Substitutions in a minibinder against tail fiber assembly protein p37

The surface covered by the binder ran from a set of loops bearing aromatic and aliphatic side chains to a helical face that mixed charged and nonpolar ones. It belonged to tail fiber assembly protein p37 of the Yersinia pseudotuberculosis complex. All structures, and all gains, losses and ties in binding, were computed rather than measured.

Target sequence: MIKLMNLKEYLPTNKKYGEHTLYLQDDKNRDWYASQHLFTKKFIVEVYSATQIVKAISNDVSLHFPAECDVLEFDEIPADCNIDGSWIFDGEKLVKRTVSAAEIIAFAVEKKATLKAAADSEIDWLQDAVDAEKANEKEISALAAWRKYRIALMRIDISHMPIIWPTTPEE

Starting binder, 63 residues: MTKREALEEIRRLLRDEGAKAVRVTFDGRTYVALPLKDGTFDLIEQDPDGELLPPSGTYRLER

This is the structural model for those sequences.
Amino acid sequence: MIKLMNLKEYLPTNKKYGEHTLYLQDDKNRDWYASQHLFTKKFIVEVYSATQIVKAISNDVSLHFPAECDVLEFDEIPADCNIDGSWIFDGEKLVKRTVSAAEIIAFAVEKKATLKAAADSEIDWLQDAVDAEKANEKEISALAAWRKYRIALMRIDISHMPIIWPTTPEE
Amino acid sequence: MTKREALEEIRRLLRDEGAKAVRVTFDGRTYVALPLKDGTFDLIEQDPDGELLPPSGTYRLER
């Protein structure tokens, strides 16, 4: 099993993959882009370096930008393994962990903030298009949908379970 | 810079210059743009500690 551990941003001497590319290296000073070919197994799993909690799963290593993460590979993973924060790498395999009530609340706080920031960004540029009288019908409809979504998001009571997250508008 | 201007700069860097991942800042927040294989890119917020948050959106490389 190939593993790249503790990937961190660095400035290479030779910017082989582009002047403006963000570069990562692992704790053995291996460049992330140059190392992608080492991964040959079906599943690529990205975990947070600090906690080993699963952050991302894919079938294509090139889809990852694993800053502050480790990258792992597996031929097989548990069928219910996902990126909801309840899965961890124990040093050998992916296992389900017990998530405390405090962790559930902290995750919900962060998720709400992240989703709000995304909605704010969408609304901001859509509103600019409307204000400049350059928005088309799809953009006007999208603005209304994102505003409704943001309202629903801000009304979530994260202290009351279960938390029902509103469906994001389609792009 | 505005989000619209940032998206156009991302498109230039990823499409025209072939960058593998780029950083942009708008609305006081830092993002990494990561190209996907289907002609889109993910826009991923980076927190002050350098950790990448879940993707906030997916955008077309072509406009």

Each variant was made from the best design so far, called the reference, which at first was the starting binder. Residues belong to the binder unless assigned to the target.

The first variant combined p.Ala19Gly, p.Arg23Lys and p.Tyr59Lys. Loop residue Ala19 had grazed the target, strand residue Arg23 had formed a salt bridge with target Glu9 and rested on target Leu22, and strand residue Tyr59 had hydrogen-bonded to target Glu122. This binder was predicted to bind far more weakly than the reference. It could not be placed reliably on the target. A looser loop or lysine's shorter reach toward target Glu9 may have contributed.

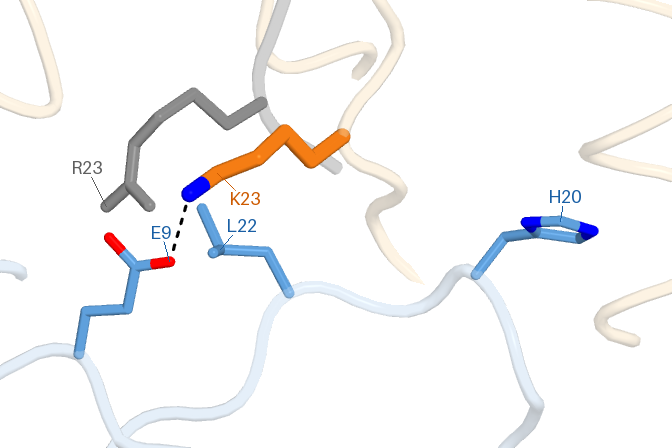
Close-up of p.Arg23Lys, with the old side chain gray, the new one orange, and target Glu9, His20 and Leu22 blue. Only one of the repeated predictions is pictured each time, with dashes for its possible hydrogen bonds; the text follows the consensus of the predictions, so the two can differ.

Next came p.Ala19Asn, p.Ala21Gly and p.Glu51Gln, all in loops. Ala21 had paired its backbone with that of target Leu22 and touched target Phe65, while Glu51 had leaned on target Tyr48. In predicted binding, the variant was severely impaired. The binder sat differently, with Asn19 against target Ser58 and Asn59, Gly21 away from its former partners and Gln51 free. Changing both alanines plausibly undid the loop's fit.

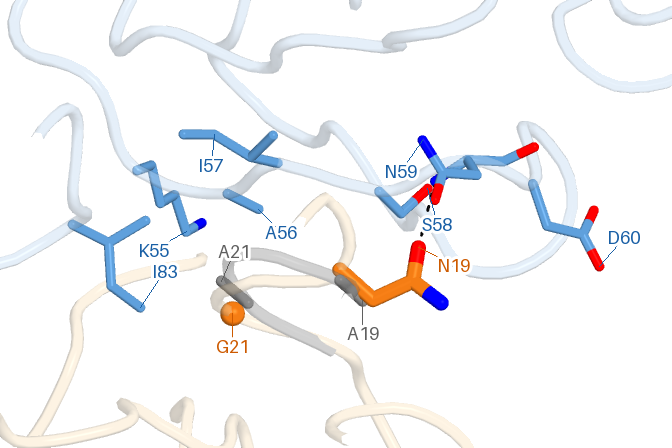
p.Ala21Gly and p.Ala19Asn near target Ala56, Ile57, Ser58 and Asn59, with the old binder laid onto the new pose.

The substitution p.Lys20Trp replaced a loop lysine that had lain against target Tyr17, Thr21 and Tyr33, with a backbone hydrogen bond to that threonine. Modeling suggested a large loss of affinity. No dependable pose emerged, perhaps because the rigid indole was too bulky for a site that had held a flexible chain.

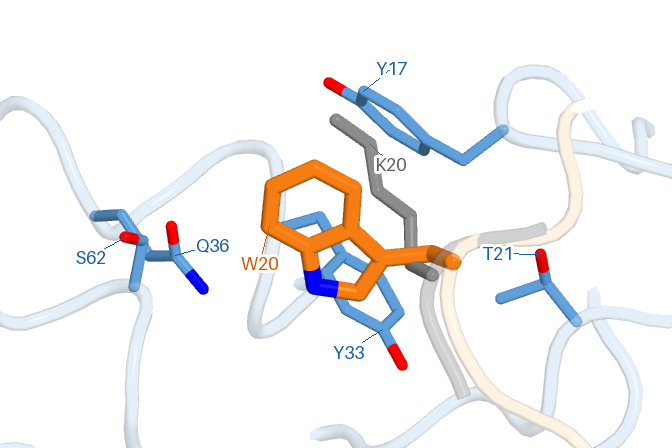
p.Lys20Trp laid onto the earlier design's pose, near target Tyr17, Thr21 and Tyr33.

In the fourth strand, p.Tyr59Phe removed the hydroxyl from a residue that had touched and hydrogen-bonded to target Glu122. The computed interaction kept about the strength of the reference. Phe59 only brushed the glutamate, so the hydrogen bond appeared dispensable. The substitution was not kept.

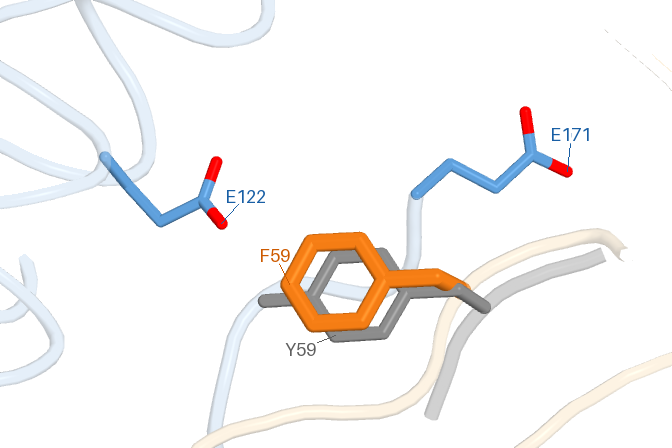
p.Tyr59Phe with target Glu122 and Glu171.

At the C terminus, p.Arg63His replaced an arginine that had lain on target Trp125 and paired with target Glu139. Predicted binding afterward was essentially unchanged, and the reference stayed. His63 made no lasting contact, suggesting that this probably mobile chain end had contributed little.

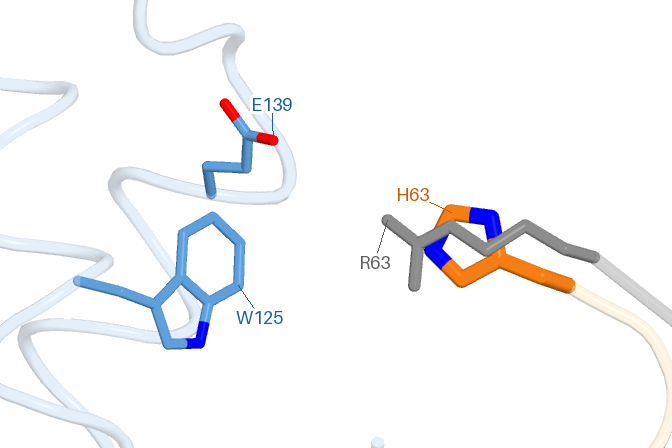
p.Arg63His with target Trp125 and Glu139.

Another variant joined p.Leu13Ala, p.Ala19Lys and p.Tyr31His. Helix residue Leu13 had packed against target His20, which Ala19 also grazed, and strand residue Tyr31 had just reached target Ser121. This binder was expected to bind much more weakly than the reference. Its pose shifted, leaving Ala13 and His31 off the target and Lys19 skimming target Asn59. Disturbed packing around target His20 was one possible cause.

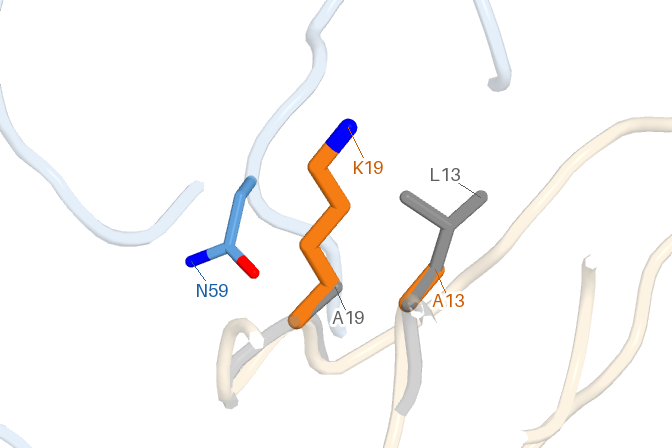
p.Ala19Lys and p.Leu13Ala with target Asn59, the old binder laid onto the new pose.

The substitutions p.Arg4Phe, p.Phe26Tyr and p.Val32Trp came together. Helix residue Arg4 had rested on target Trp125, Phe26 had grazed target Ser121, and Val32, in the second strand, had fitted against target Leu22 and Phe65. Modeled binding was greatly impaired. The new residues kept those partners and Trp32 added target Ala67, but contacts elsewhere with target Tyr48, Lys55 and Ala117 disappeared. The extra bulk may have propped the surfaces apart.

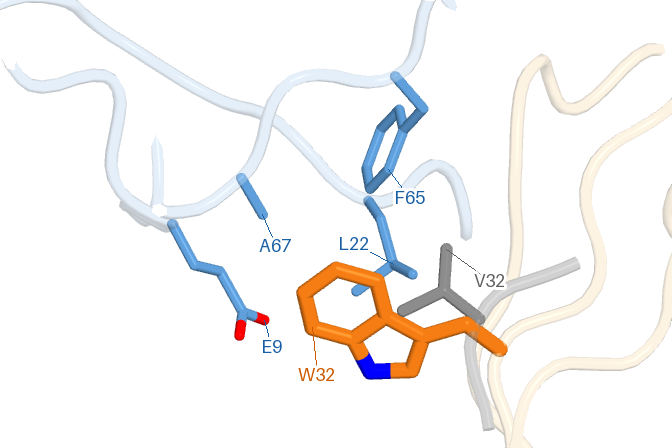
p.Val32Trp with target Glu9, Leu22, Phe65 and Ala67.

With p.Pro54Trp, the change fell on a loop proline that had scarcely reached target Thr114. Modeling suggested that the binder gained affinity, and it became the reference. Trp54 lay against target Lys111. The broad ring probably covered the aliphatic part of that lysine, using helical surface beyond the reach of proline.

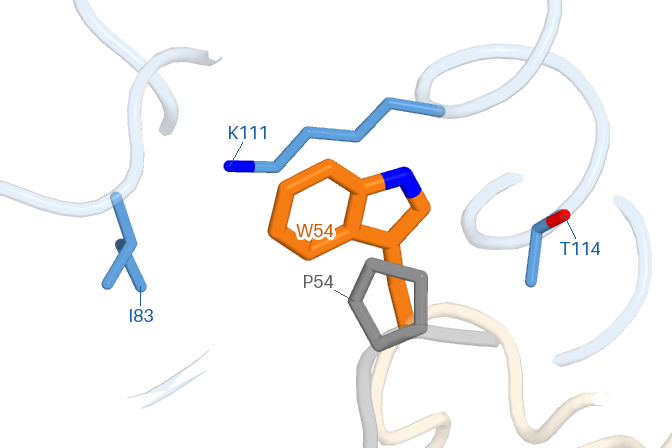
p.Pro54Trp with target Ile83, Lys111 and Thr114.

Onto this design went p.Asp47Arg, p.Ser56Val and p.Arg63Gln. Loop residues Asp47 and Arg63 had no stable partner in this reference, and Ser56, in the fourth strand, had lightly touched the area around target Thr114 and Ala118. The predicted interaction gained strength, and all three were carried forward. Arg47 formed a salt bridge with target Glu110, Val56 settled against target Thr114, Leu115 and Ala118, and Gln63 grazed target Glu171. The charge pair, the nonpolar packing or both could have been responsible.

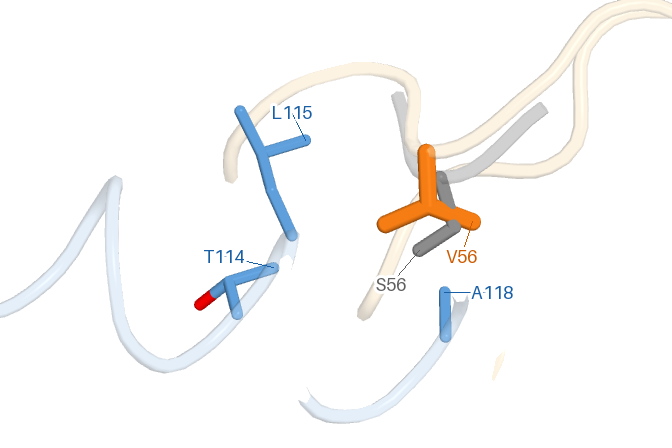
p.Ser56Val with target Thr114, Leu115 and Ala118.

The next set was p.Glu8Ala, p.Lys20Pro, p.Glu51Arg and p.Trp54Phe. Helix residue Glu8 had been free of the target, Lys20 had met target Tyr17 and Tyr33, Glu51 had touched target Tyr48 and Glu68, and Trp54 had by now spread over target Phe107, Glu110, Lys111 and Thr114. Binding after these changes was computed to be about the same, and none was kept. Pro20 lost the backbone hydrogen bond but touched target Thr21 and Tyr33, Ala8 stayed free, and Arg51 kept the old partners. Phe54 covered target Lys111, Thr114 and Leu115, suggesting that a smaller aromatic ring could also serve.

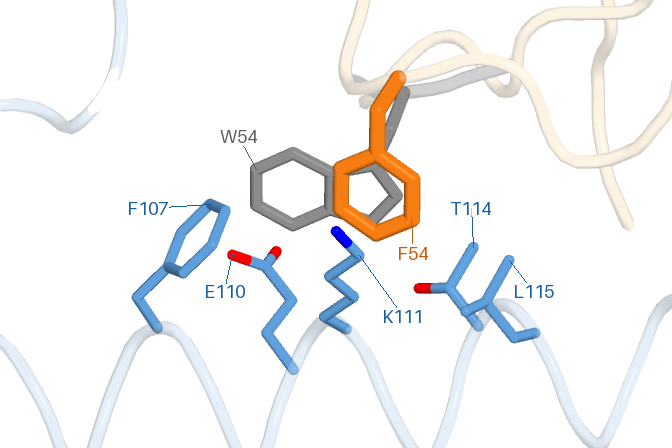
p.Trp54Phe with target Phe107, Glu110, Lys111, Thr114 and Leu115.

The substitution p.Asp49Asn neutralized a loop residue in marginal contact with target Glu68. This binder was predicted to bind about as strongly as the reference, which stood. Asn49 remained peripheral, so any repulsion between the acids had probably been small.

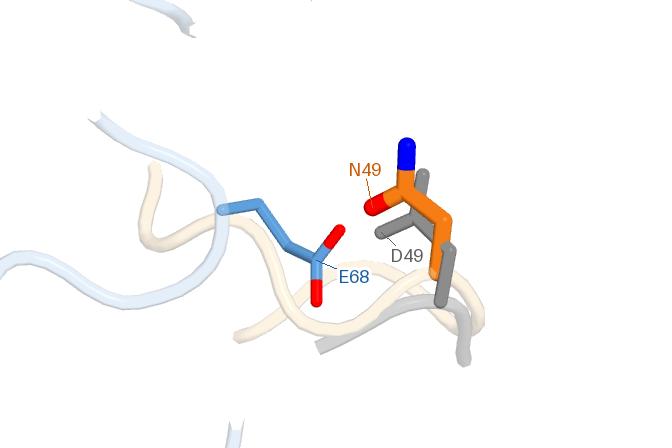
p.Asp49Asn with target Glu68.

Then came p.Arg29Trp, p.Lys37Leu and p.Gln46Leu. Strand residues Arg29 and Gln46 had respectively leaned on target Ala117 and brushed target Glu9. Loop residue Lys37 had made a salt bridge with target Asp60 and a hydrogen bond to target Ser62. In predicted binding, the variant was impaired. Trp29 and Leu46 had no steady partners, while Leu37 lay against target Asp60 and Leu63. Covering a carboxylate with hydrocarbon, in place of a countercharge, was a likely cost.

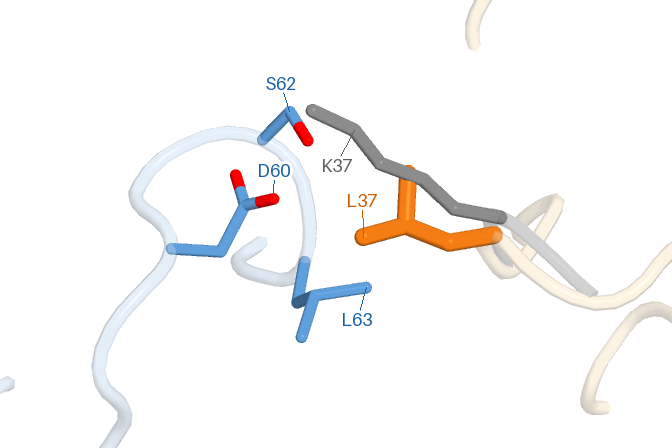
p.Lys37Leu with target Asp60, Ser62 and Leu63.

Tried alone, p.Glu51Gln altered the loop residue lying against target Tyr48 and Glu68. The modeled interaction roughly matched the reference, which was retained. Gln51 kept the same partners, so charge seemed unimportant here, and the earlier loss involving this substitution more likely arose at positions 19 or 21.

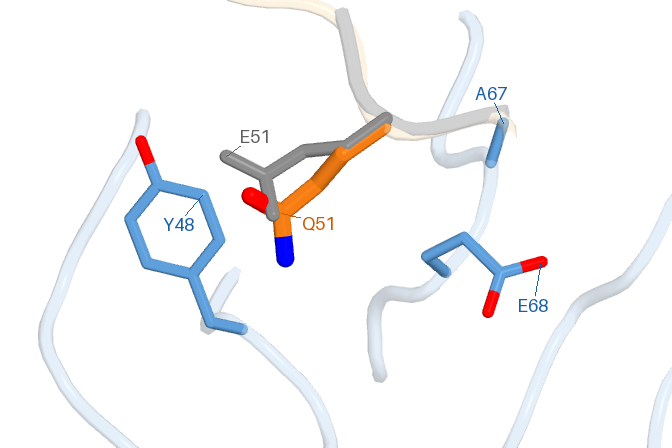
p.Glu51Gln with target Tyr48, Ala67 and Glu68.

A further variant carried p.Arg11Phe, p.Glu17Ala, p.Arg23His and p.Arg60Tyr. Helix residue Arg11 and the backbone of Arg60 had engaged target Glu171, Glu17 had hydrogen-bonded to target His20, and Arg23 had paired with target Glu9. The computed interaction lost much of its strength, and no trustworthy pose was found. Removing salt bridges at separate parts of the interface could explain this, although no single substitution could be blamed.

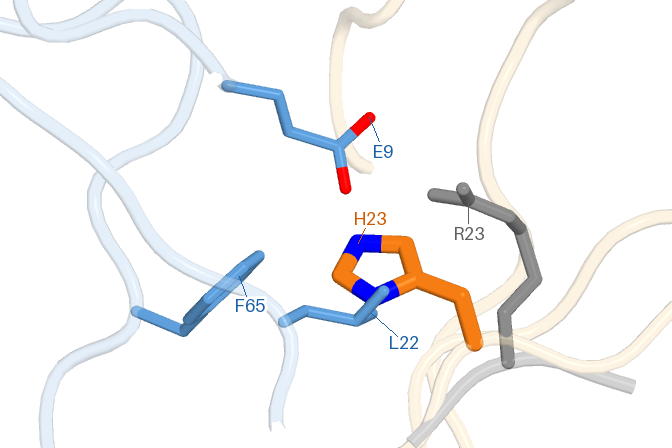
p.Arg23His laid onto the earlier design's pose, with target Glu9, Leu22 and Phe65.

The substitution p.Lys20Leu replaced the lysine lying against target Tyr17 and Tyr33. Predicted binding afterward was about level, and the reference stayed. Leu20 preserved that packing and the backbone hydrogen bond to target Thr21, implying that the tyrosines used the lysine's hydrocarbon more than its charge.

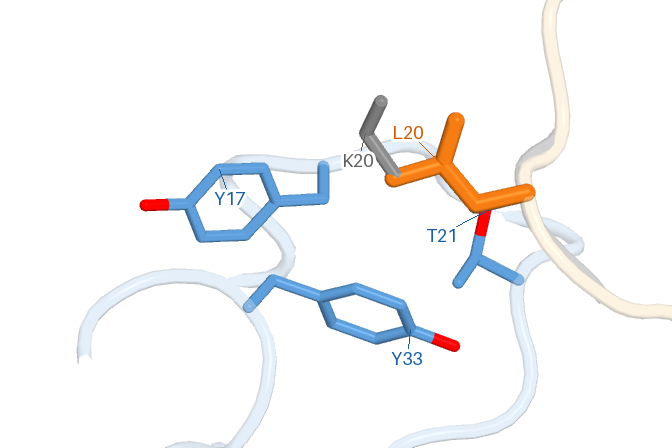
p.Lys20Leu with target Tyr17, Thr21 and Tyr33.

The same p.Lys20Leu then appeared with p.Leu7Lys, p.Ile10Ala and p.Glu45Tyr. Helix residues Leu7 and Ile10 had lacked stable target contacts, and Glu45, in the third strand, had touched target Thr114. This binder was predicted to bind more strongly than the reference and replaced it. Lys7 formed salt bridges with target Glu122 and Glu171, Tyr45 lay on target Thr114, Leu20 behaved as before and Ala10 stayed off the target. Since Leu20 alone had been neutral, the new charge pairing or the tyrosine's broader packing seemed a likelier source of the gain.

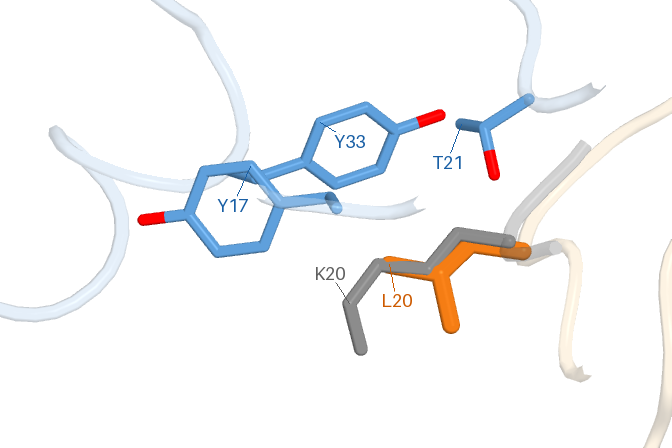
p.Lys20Leu in this combination, beside target Tyr17, Thr21 and Tyr33.

Next were p.Ala21Thr, p.Val32Met and p.Gly50Asn. Ala21 and Val32 had both engaged target Leu22 and Phe65, and loop residue Gly50 had skimmed target Ala67 and Glu68. Computed binding was heavily impaired. Thr21 kept its contacts and added a hydrogen bond to target Tyr33, and Asn50 stayed marginal, but Met32 lost target Leu22 and Leu34 lost target Phe65. The longer methionine may have spoiled a close fit, or the loop may have needed glycine's flexibility.

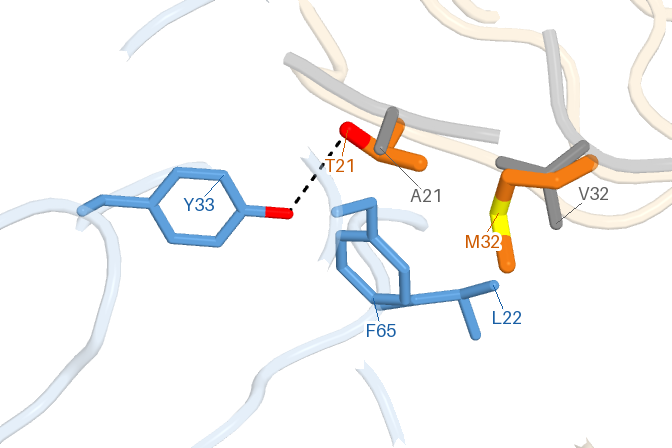
p.Ala21Thr and p.Val32Met with target Leu22, Tyr33 and Phe65.

The substitution p.Ala21Thr was also combined with p.Arg4Ile and p.Glu17Lys. In the helix, Arg4 had rested on target Trp125 and Glu17 had hydrogen-bonded to target His20. Modeling suggested that the binder roughly retained its affinity, and the reference stood. Ile4 and Lys17 still touched those partners, without the hydrogen bond, and Thr21 again bonded to target Tyr33. Threonine thus seemed tolerable, pointing to Met32 or Asn50 in the preceding loss.

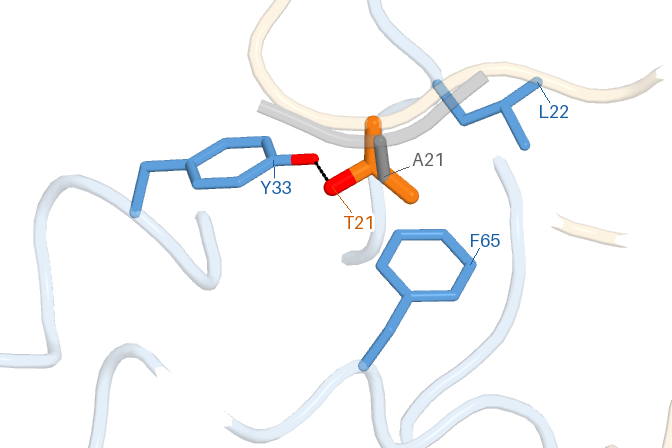
p.Ala21Thr with target Leu22, Tyr33 and Phe65.

The best design carried p.Leu7Lys, p.Ile10Ala, p.Lys20Leu, p.Glu45Tyr, p.Asp47Arg, p.Pro54Trp, p.Ser56Val and p.Arg63Gln. It was predicted to bind far better than the starting binder, through a confidently modeled interface.

Final sequence: MTKREAKEEARRLLRDEGALAVRVTFDGRTYVALPLKDGTFDLIYQRPDGELLWPVGTYRLEQ

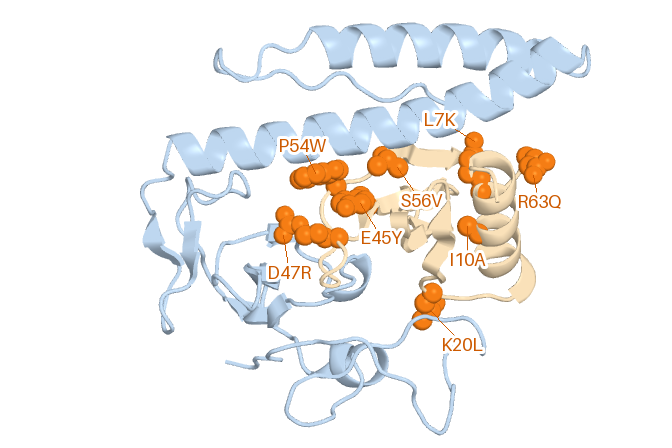
The whole final complex, with the target pale blue, the binder pale orange and side chains that differ from the start as orange spheres.

Against the target's helical face, the predictions favored an aromatic residue at binder position 54, where tryptophan gave the only gain traced to a single substitution. In combinations, they also favored a compact nonpolar residue at 56 and positive charges at 47 and 7, facing target Glu110 and target Glu122 and Glu171 respectively.

Against the target's loops, they favored preserving the existing fit: alanine at 19, alanine or threonine at 21 with its backbone paired to target Leu22, Val32 and Leu34 on target Phe65, and Arg23 and Lys37 opposite target Glu9 and Asp60. Position 20 accepted lysine or leucine, while the changes at 49, 51 and 63 appeared to matter little. The predictions disfavored tryptophan at 20 and, on evidence from combined substitutions only, larger residues at 32, glycine at 21, and replacement of Ala19, Arg23 or Lys37.